User: The target is a CENP-V/GFA domain-containing protein.

Target sequence: MLNLSCLCGQIRITLQKRPDFIHECNCTLCSKTGARWGYFHPSEVSVEGRASGYCRADKGEPNANVQFCSNCGSTTHFVLTDKAVSRFGNSVMGVNMWLAEPQDLAGIELRYPDGRAWSGEGDFAYVREARIIGCEAAAG

Starting binder: NPDREYRRSPEYARKPAALRRAYEEARRALREAGDDESSPEYKRAKRRFYRAMNKLVGLILSPGYKPGN

Predicted complex (target, then binder):
Amino acid sequence: MLNLSCLCGQIRITLQKRPDFIHECNCTLCSKTGARWGYFHPSEVSVEGRASGYCRADKGEPNANVQFCSNCGSTTHFVLTDKAVSRFGNSVMGVNMWLAEPQDLAGIELRYPDGRAWSGEGDFAYVREARIIGCEAAAG
Amino acid sequence: NPDREYRRSPEYARKPAALRRAYEEARRALREAGDDESSPEYKRAKRRFYRAMNKLVGLILSPGYKPGN
Repeated sequence: MLNLSCLCGQIRITLQKRPDFIHECNCTLCSKTGARWGYFHPSEVSVEGRASGYCRADKGEPNANVQFCSNCGSTTHFVLTDKAVSRFGNSVMGVNMWLAEPQDLAGIELRYPDGRAWSGEGDFAYVREARIIGCEAAAG
Repeated sequence: NPDREYRRSPEYARKPAALRRAYEEARRALREAGDDESSPEYKRAKRRFYRAMNKLVGLILSPGYKPGN
């Protein structure tokens, strides 16, 4: 079990487990929200407090509703829009893992997918090598 | 609105359904692979599951509805 909060503490998130990996993606949504995502089934996440939501206005029918704290500005999580649930099921959500204490993420693989160039099909390319959080490089 | 027309097209409708099926199949296979995380079967099922998850979240978070991007 892992506990996270926004900067001011008004939004609190409880995760039933640590994520197996974290994505620091370079796509427009991820880079502009400043989030790095752990992905979970919604049944594994409890959110307390009232977040505000944003759906991308530059897309016709956005799939993600990005949540943030209106008091401190922290991006906290995303959930699927109602339209996306009708198409994907309520199958996945994202939690901004920047909101976790660094020691709670030790050992988790941090990956850097090239979401900006991703075609919508096939595997991600990566813009740099993955690293293990909390593992310092020996080279000095 | 061309974006709205694309999202109503059979092509767009097939992408979410196919990705959801692949994700659900991979999730089931991982659960069926047992609890031995060192086993080749578990490791293969886990890689398959996370590959399927990556595609699903990629479509969710990025504008994959535009041709070529």

Advisor: Every structure and binding outcome here is computed from a model of the interface rather than measured.

User: Does swapping I to S at position 60 reduce the binder's affinity?

Advisor: Yes, predicted affinity falls sharply. In the binder's third helix, I60 rests against target N63, L80 and F88; with serine, the binder cannot be placed reliably. A small polar residue probably leaves this largely hydrophobic patch unfilled.

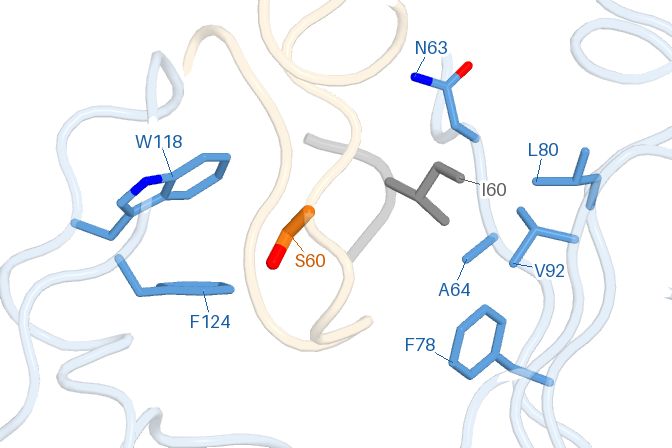
I to S at position 60, with the old side chain gray, the new one orange and target residues, including N63 and L80, blue. The close-ups each come from a single predicted structure, whose polar contacts are dashed; only those that persist from model to model count as bonds in the text.

User: What verdict would you give Y to H at position 50?

Advisor: Favourable; predicted binding goes up, and this variant becomes the parent sequence. Both third-helix rings hydrogen-bond to target D20 and touch F21, so local contacts don't explain the gain. Elsewhere, binder D3 and Y12 gain hydrogen bonds, while R51 loses a salt bridge.

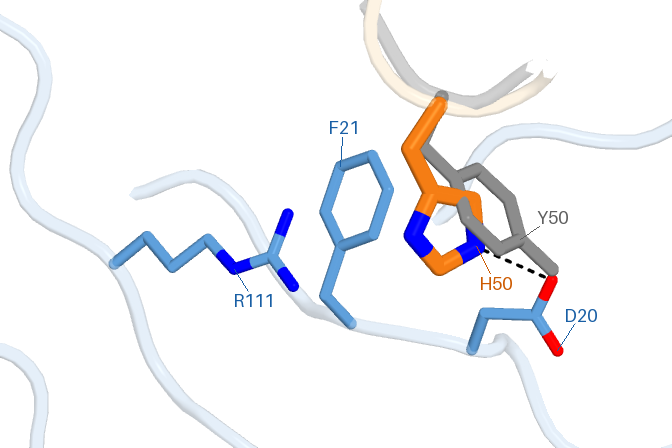
Y to H at position 50, beside target D20, F21 and R111.

User: Suppose I introduce D to E at position 3, R to K at 7 and L to I at 56. What happens?

Advisor: Predicted binding stays put, so the parent sequence stands. Binder position 3 loses its salt bridge to target K59, but 7 still hydrogen-bonds to target E61's backbone and 56 still meets F88. These conservative swaps seem to preserve enough.

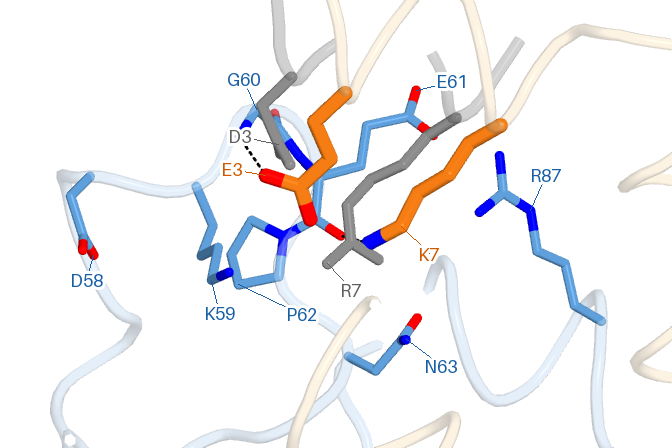
D to E at position 3 and R to K at 7, near target K59 and E61.

User: Does S to F at position 62 reduce affinity?

Advisor: No, predicted affinity is about level, and the swap isn't kept. Serine, ending the third helix, only grazes target K59, whereas phenylalanine reaches C27, G115 and W118. Losses elsewhere, including binder Y12's hydrogen bond, may offset this.

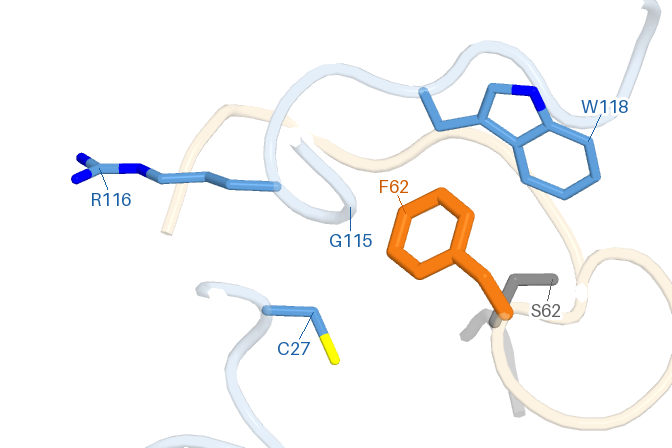
S to F at position 62, with target C27, G115 and W118.

User: How would you judge that swap together with P to A at position 16?

Advisor: Very favourable; modelled binding rises greatly, and both enter the parent sequence. Binder F62 additionally reaches target C25 and F124, while position 16 keeps target F88 but loses R87. Since F62 alone is neutral, alanine appears to matter, perhaps by suiting the second helix better than proline, though it may need F62.

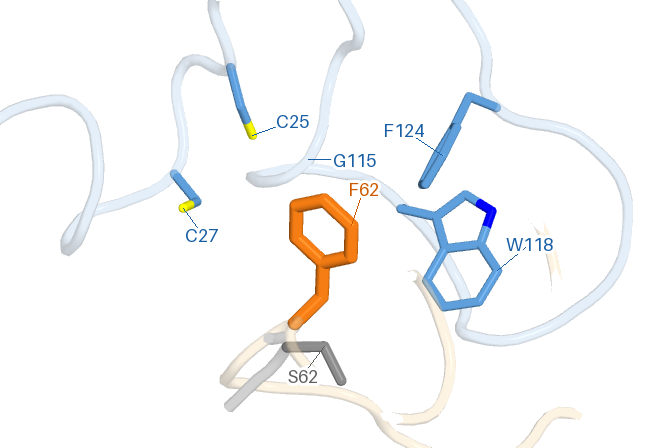
S to F at position 62, among target C25, C27, W118 and F124.

User: What happens with R to H at position 4, F to L at 62 and Y to A at 65?

Advisor: Expected binding holds steady, and the parent sequence stays. Binder position 4 still touches target G60, and leucine retains most of phenylalanine's partners, suggesting another hydrophobic residue can serve. Loop position 65 largely lets go of target S119 and G120.

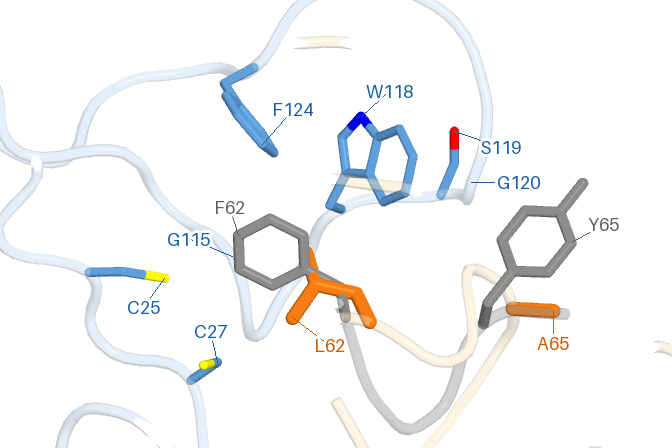
F to L at position 62 and Y to A at 65, near target C27, W118 and S119.

User: Does H to W at position 50 weaken binding?

Advisor: Yes, it is predicted to, so histidine stays. Tryptophan touches target D20, F21 and R111 but lacks the hydrogen bond to D20, and binder K46 loses its salt bridge there too. The bulkier ring may disturb this polar pairing.

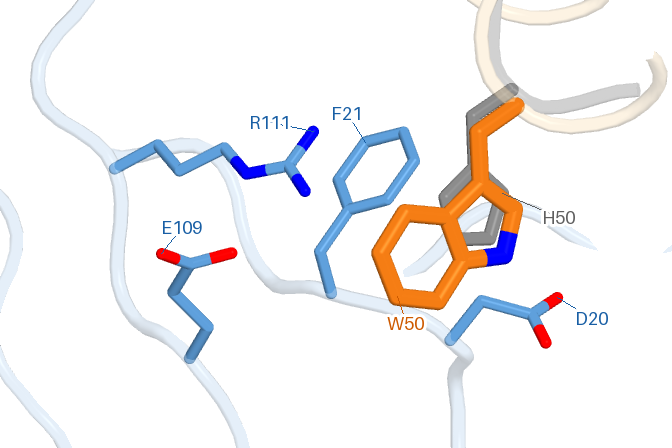
H to W at position 50, beside target D20, F21 and R111.

User: What's your verdict on L to I at position 19, L to W at 59 and P to L at 63?

Advisor: Favourable; predicted binding improves, and all three join the parent sequence. Binder I19 newly meets target F88. Binder W59 keeps F88, adding target W118 and hydrogen bonds to N63 and G120's backbone. Binder loop position 63 trades target K59 for W118 and G120. Covering both target aromatics plausibly helps, but no single swap can be credited.

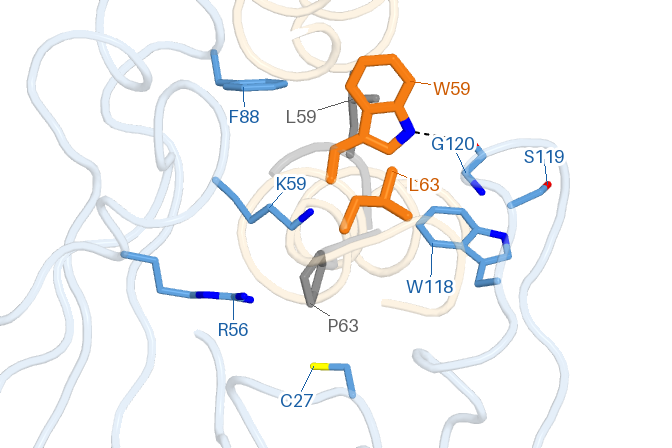
L to W at position 59 and P to L at 63, with target F88, W118 and G120.

User: Say I introduce Y to L at position 23, R to N at 27 and I to M at 60. What follows?

Advisor: Computed binding drops steeply. In the binder's second helix, position 23 loses its hydrogen bond to target S91's backbone, and 27 nearly leaves target H41. Binder M60 gives up target L80 and F88. Any of these could contribute.

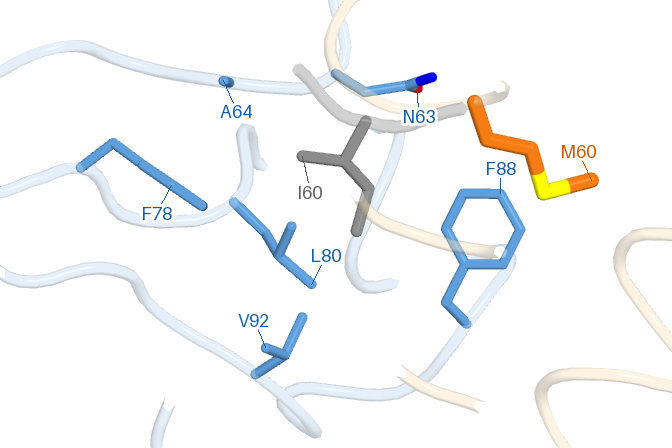
I to M at position 60, near target N63, L80 and F88.

User: Do R to N at position 27, N to I at 54 and I to W at 60 reduce affinity?

Advisor: Yes, predicted affinity is far lower. Binder position 27 loses target H41, and 54 exchanges its hydrogen bond to target Y126 for contact with F21 and H23. Binder W60 keeps isoleucine's partners, yet R7 loses its hydrogen bonds, so added bulk may shift the binder.

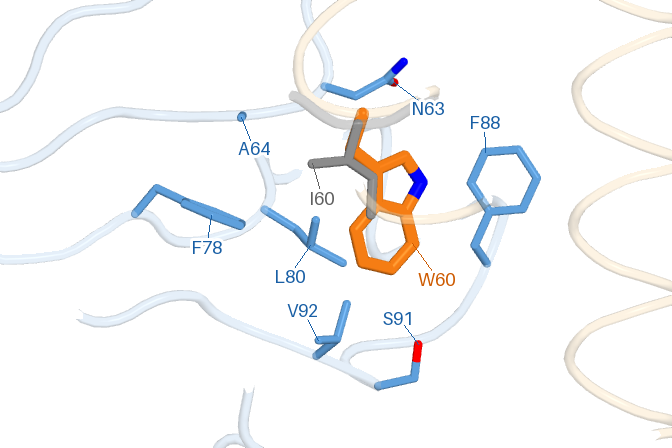
I to W at position 60, among target N63, L80, F88 and V92.

User: How would you rate G to E at position 68?

Advisor: Neutral; modelled binding is flat, and glycine stays. This tail position skims target R116 before and T28, R56 and K59 after, apparently forming no firm salt bridge.

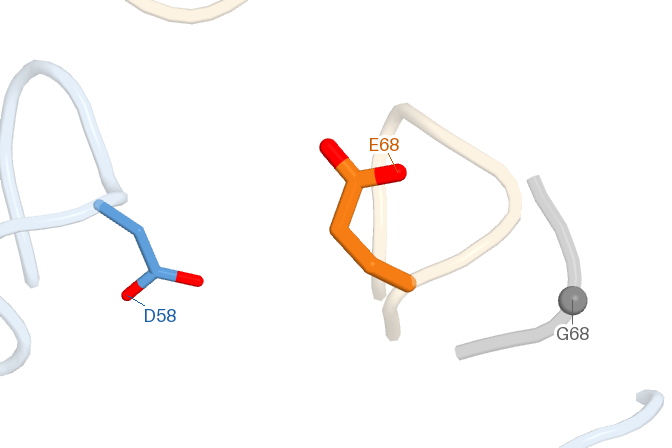
G to E at position 68 near target D58, with the old binder overlaid on the new pose.

User: What happens with R to M at position 20, K to S at 55 and F to N at 62?

Advisor: Predicted binding decreases. Binder M20 retains target F88, but S55 scarcely reaches target W118. Binder N62 leaves the target's C25, C27 and F124 patch and hydrogen-bonds to the backbone of G60, E61 and N63. Those polar contacts may not repay the lost hydrophobic burial.

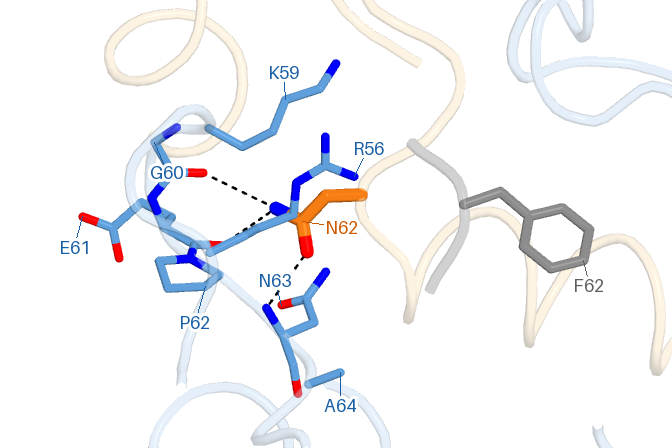
F to N at position 62 near target G60, E61 and N63, with the old binder overlaid on the new pose.

User: Do Y to S at position 12, A to L at 16 and G to W at 68 lower affinity?

Advisor: Yes, expected affinity falls a long way. Binder position 12 loses target R87 and its hydrogen bond to N63. Binder L16 adds target R87, while W68 finds no lasting partner. Losing tyrosine or crowding position 16 could be responsible; this variant doesn't separate the swaps.

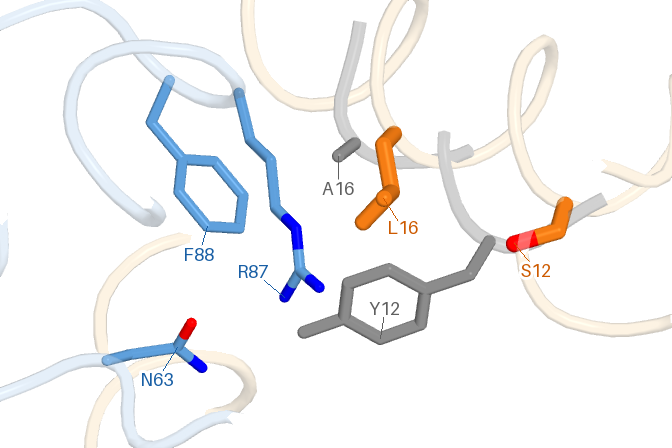
Y to S at position 12 and A to L at 16, beside target N63, R87 and F88.

User: Your verdict on G to W at position 58 with I to M at 60?

Advisor: Very unfavourable; predicted binding plunges. Where glycine hardly touches the target, tryptophan spreads across H23, C25, W118 and F124, and binder M60 keeps isoleucine's partners. However, binder R7 and R8 lose target E61, so accommodating these swaps may displace the first helix.

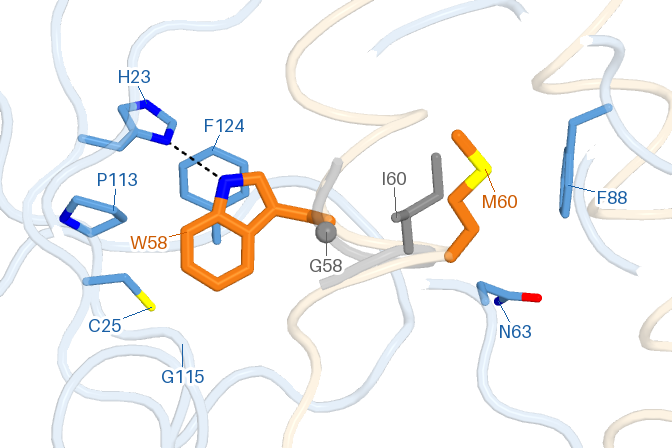
G to W at position 58 and I to M at 60, with target H23, N63, F88 and F124.

User: Suppose I introduce F to R at position 49, K to H at 55 and I to R at 60?

Advisor: Computed binding decreases drastically, with no dependable pose to read new contacts from. In the parent sequence, F49 grazes target D20 and K55 lies against target W118. Putting a charge into I60's hydrophobic site is a plausible cause, though not isolated.

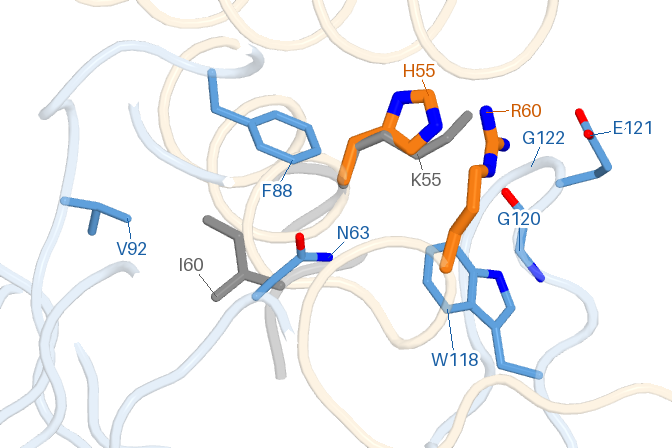
K to H at position 55 and I to R at 60, overlaid on the parent's pose near target F88 and W118.

User: Does V to R at position 57 reduce affinity?

Advisor: Yes, predicted affinity declines. This third-helix valine contacts target Y39 and V92; arginine keeps only Y39, and binder L61 loses target L29 and C30. A compact nonpolar side chain probably fits better.

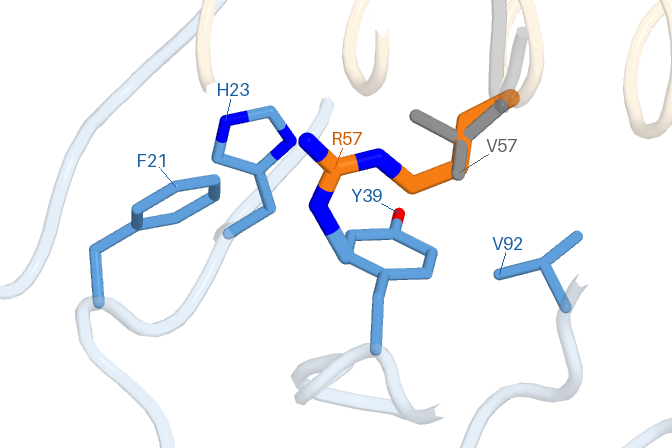
V to R at position 57, beside target Y39 and V92.

User: Which variant ranks highest overall?

Advisor: The one carrying A16, I19, H50, W59, F62 and L63. It is predicted to bind far better than the start, with a confidently modelled interface.

Its sequence: NPDREYRRSPEYARKAAAIRRAYEEARRALREAGDDESSPEYKRAKRRFHRAMNKLVGWILFLGYKPGN

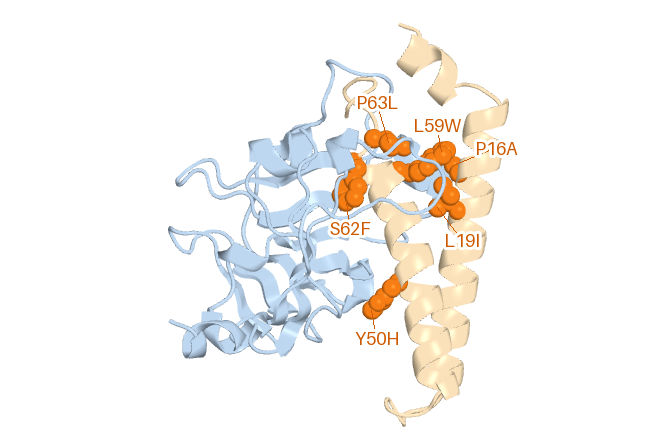
The final complex, with the target pale blue, the binder pale orange and side chains differing from the start as orange spheres.

User: What does this target want from a binder?

Advisor: The predictions favour a hydrophobic third-helix face: isoleucine at 60 against target L80 and F88, compact valine at 57, and phenylalanine or perhaps leucine at 62. Binder I19, W59 and L63 are favoured as a group around target F88 and W118. Histidine at 50 suits target D20, and alanine suits 16 alongside F62. Binder Y12 and Y23 supply hydrogen bonds that look worth keeping, though neither is changed alone.

The predictions discourage tryptophan at 50, arginine at 57 and, less certainly, bulk at 58 or a polar residue at 62. Above all, they favour keeping I60: every variant replacing it fares far worse, although only serine is tested by itself.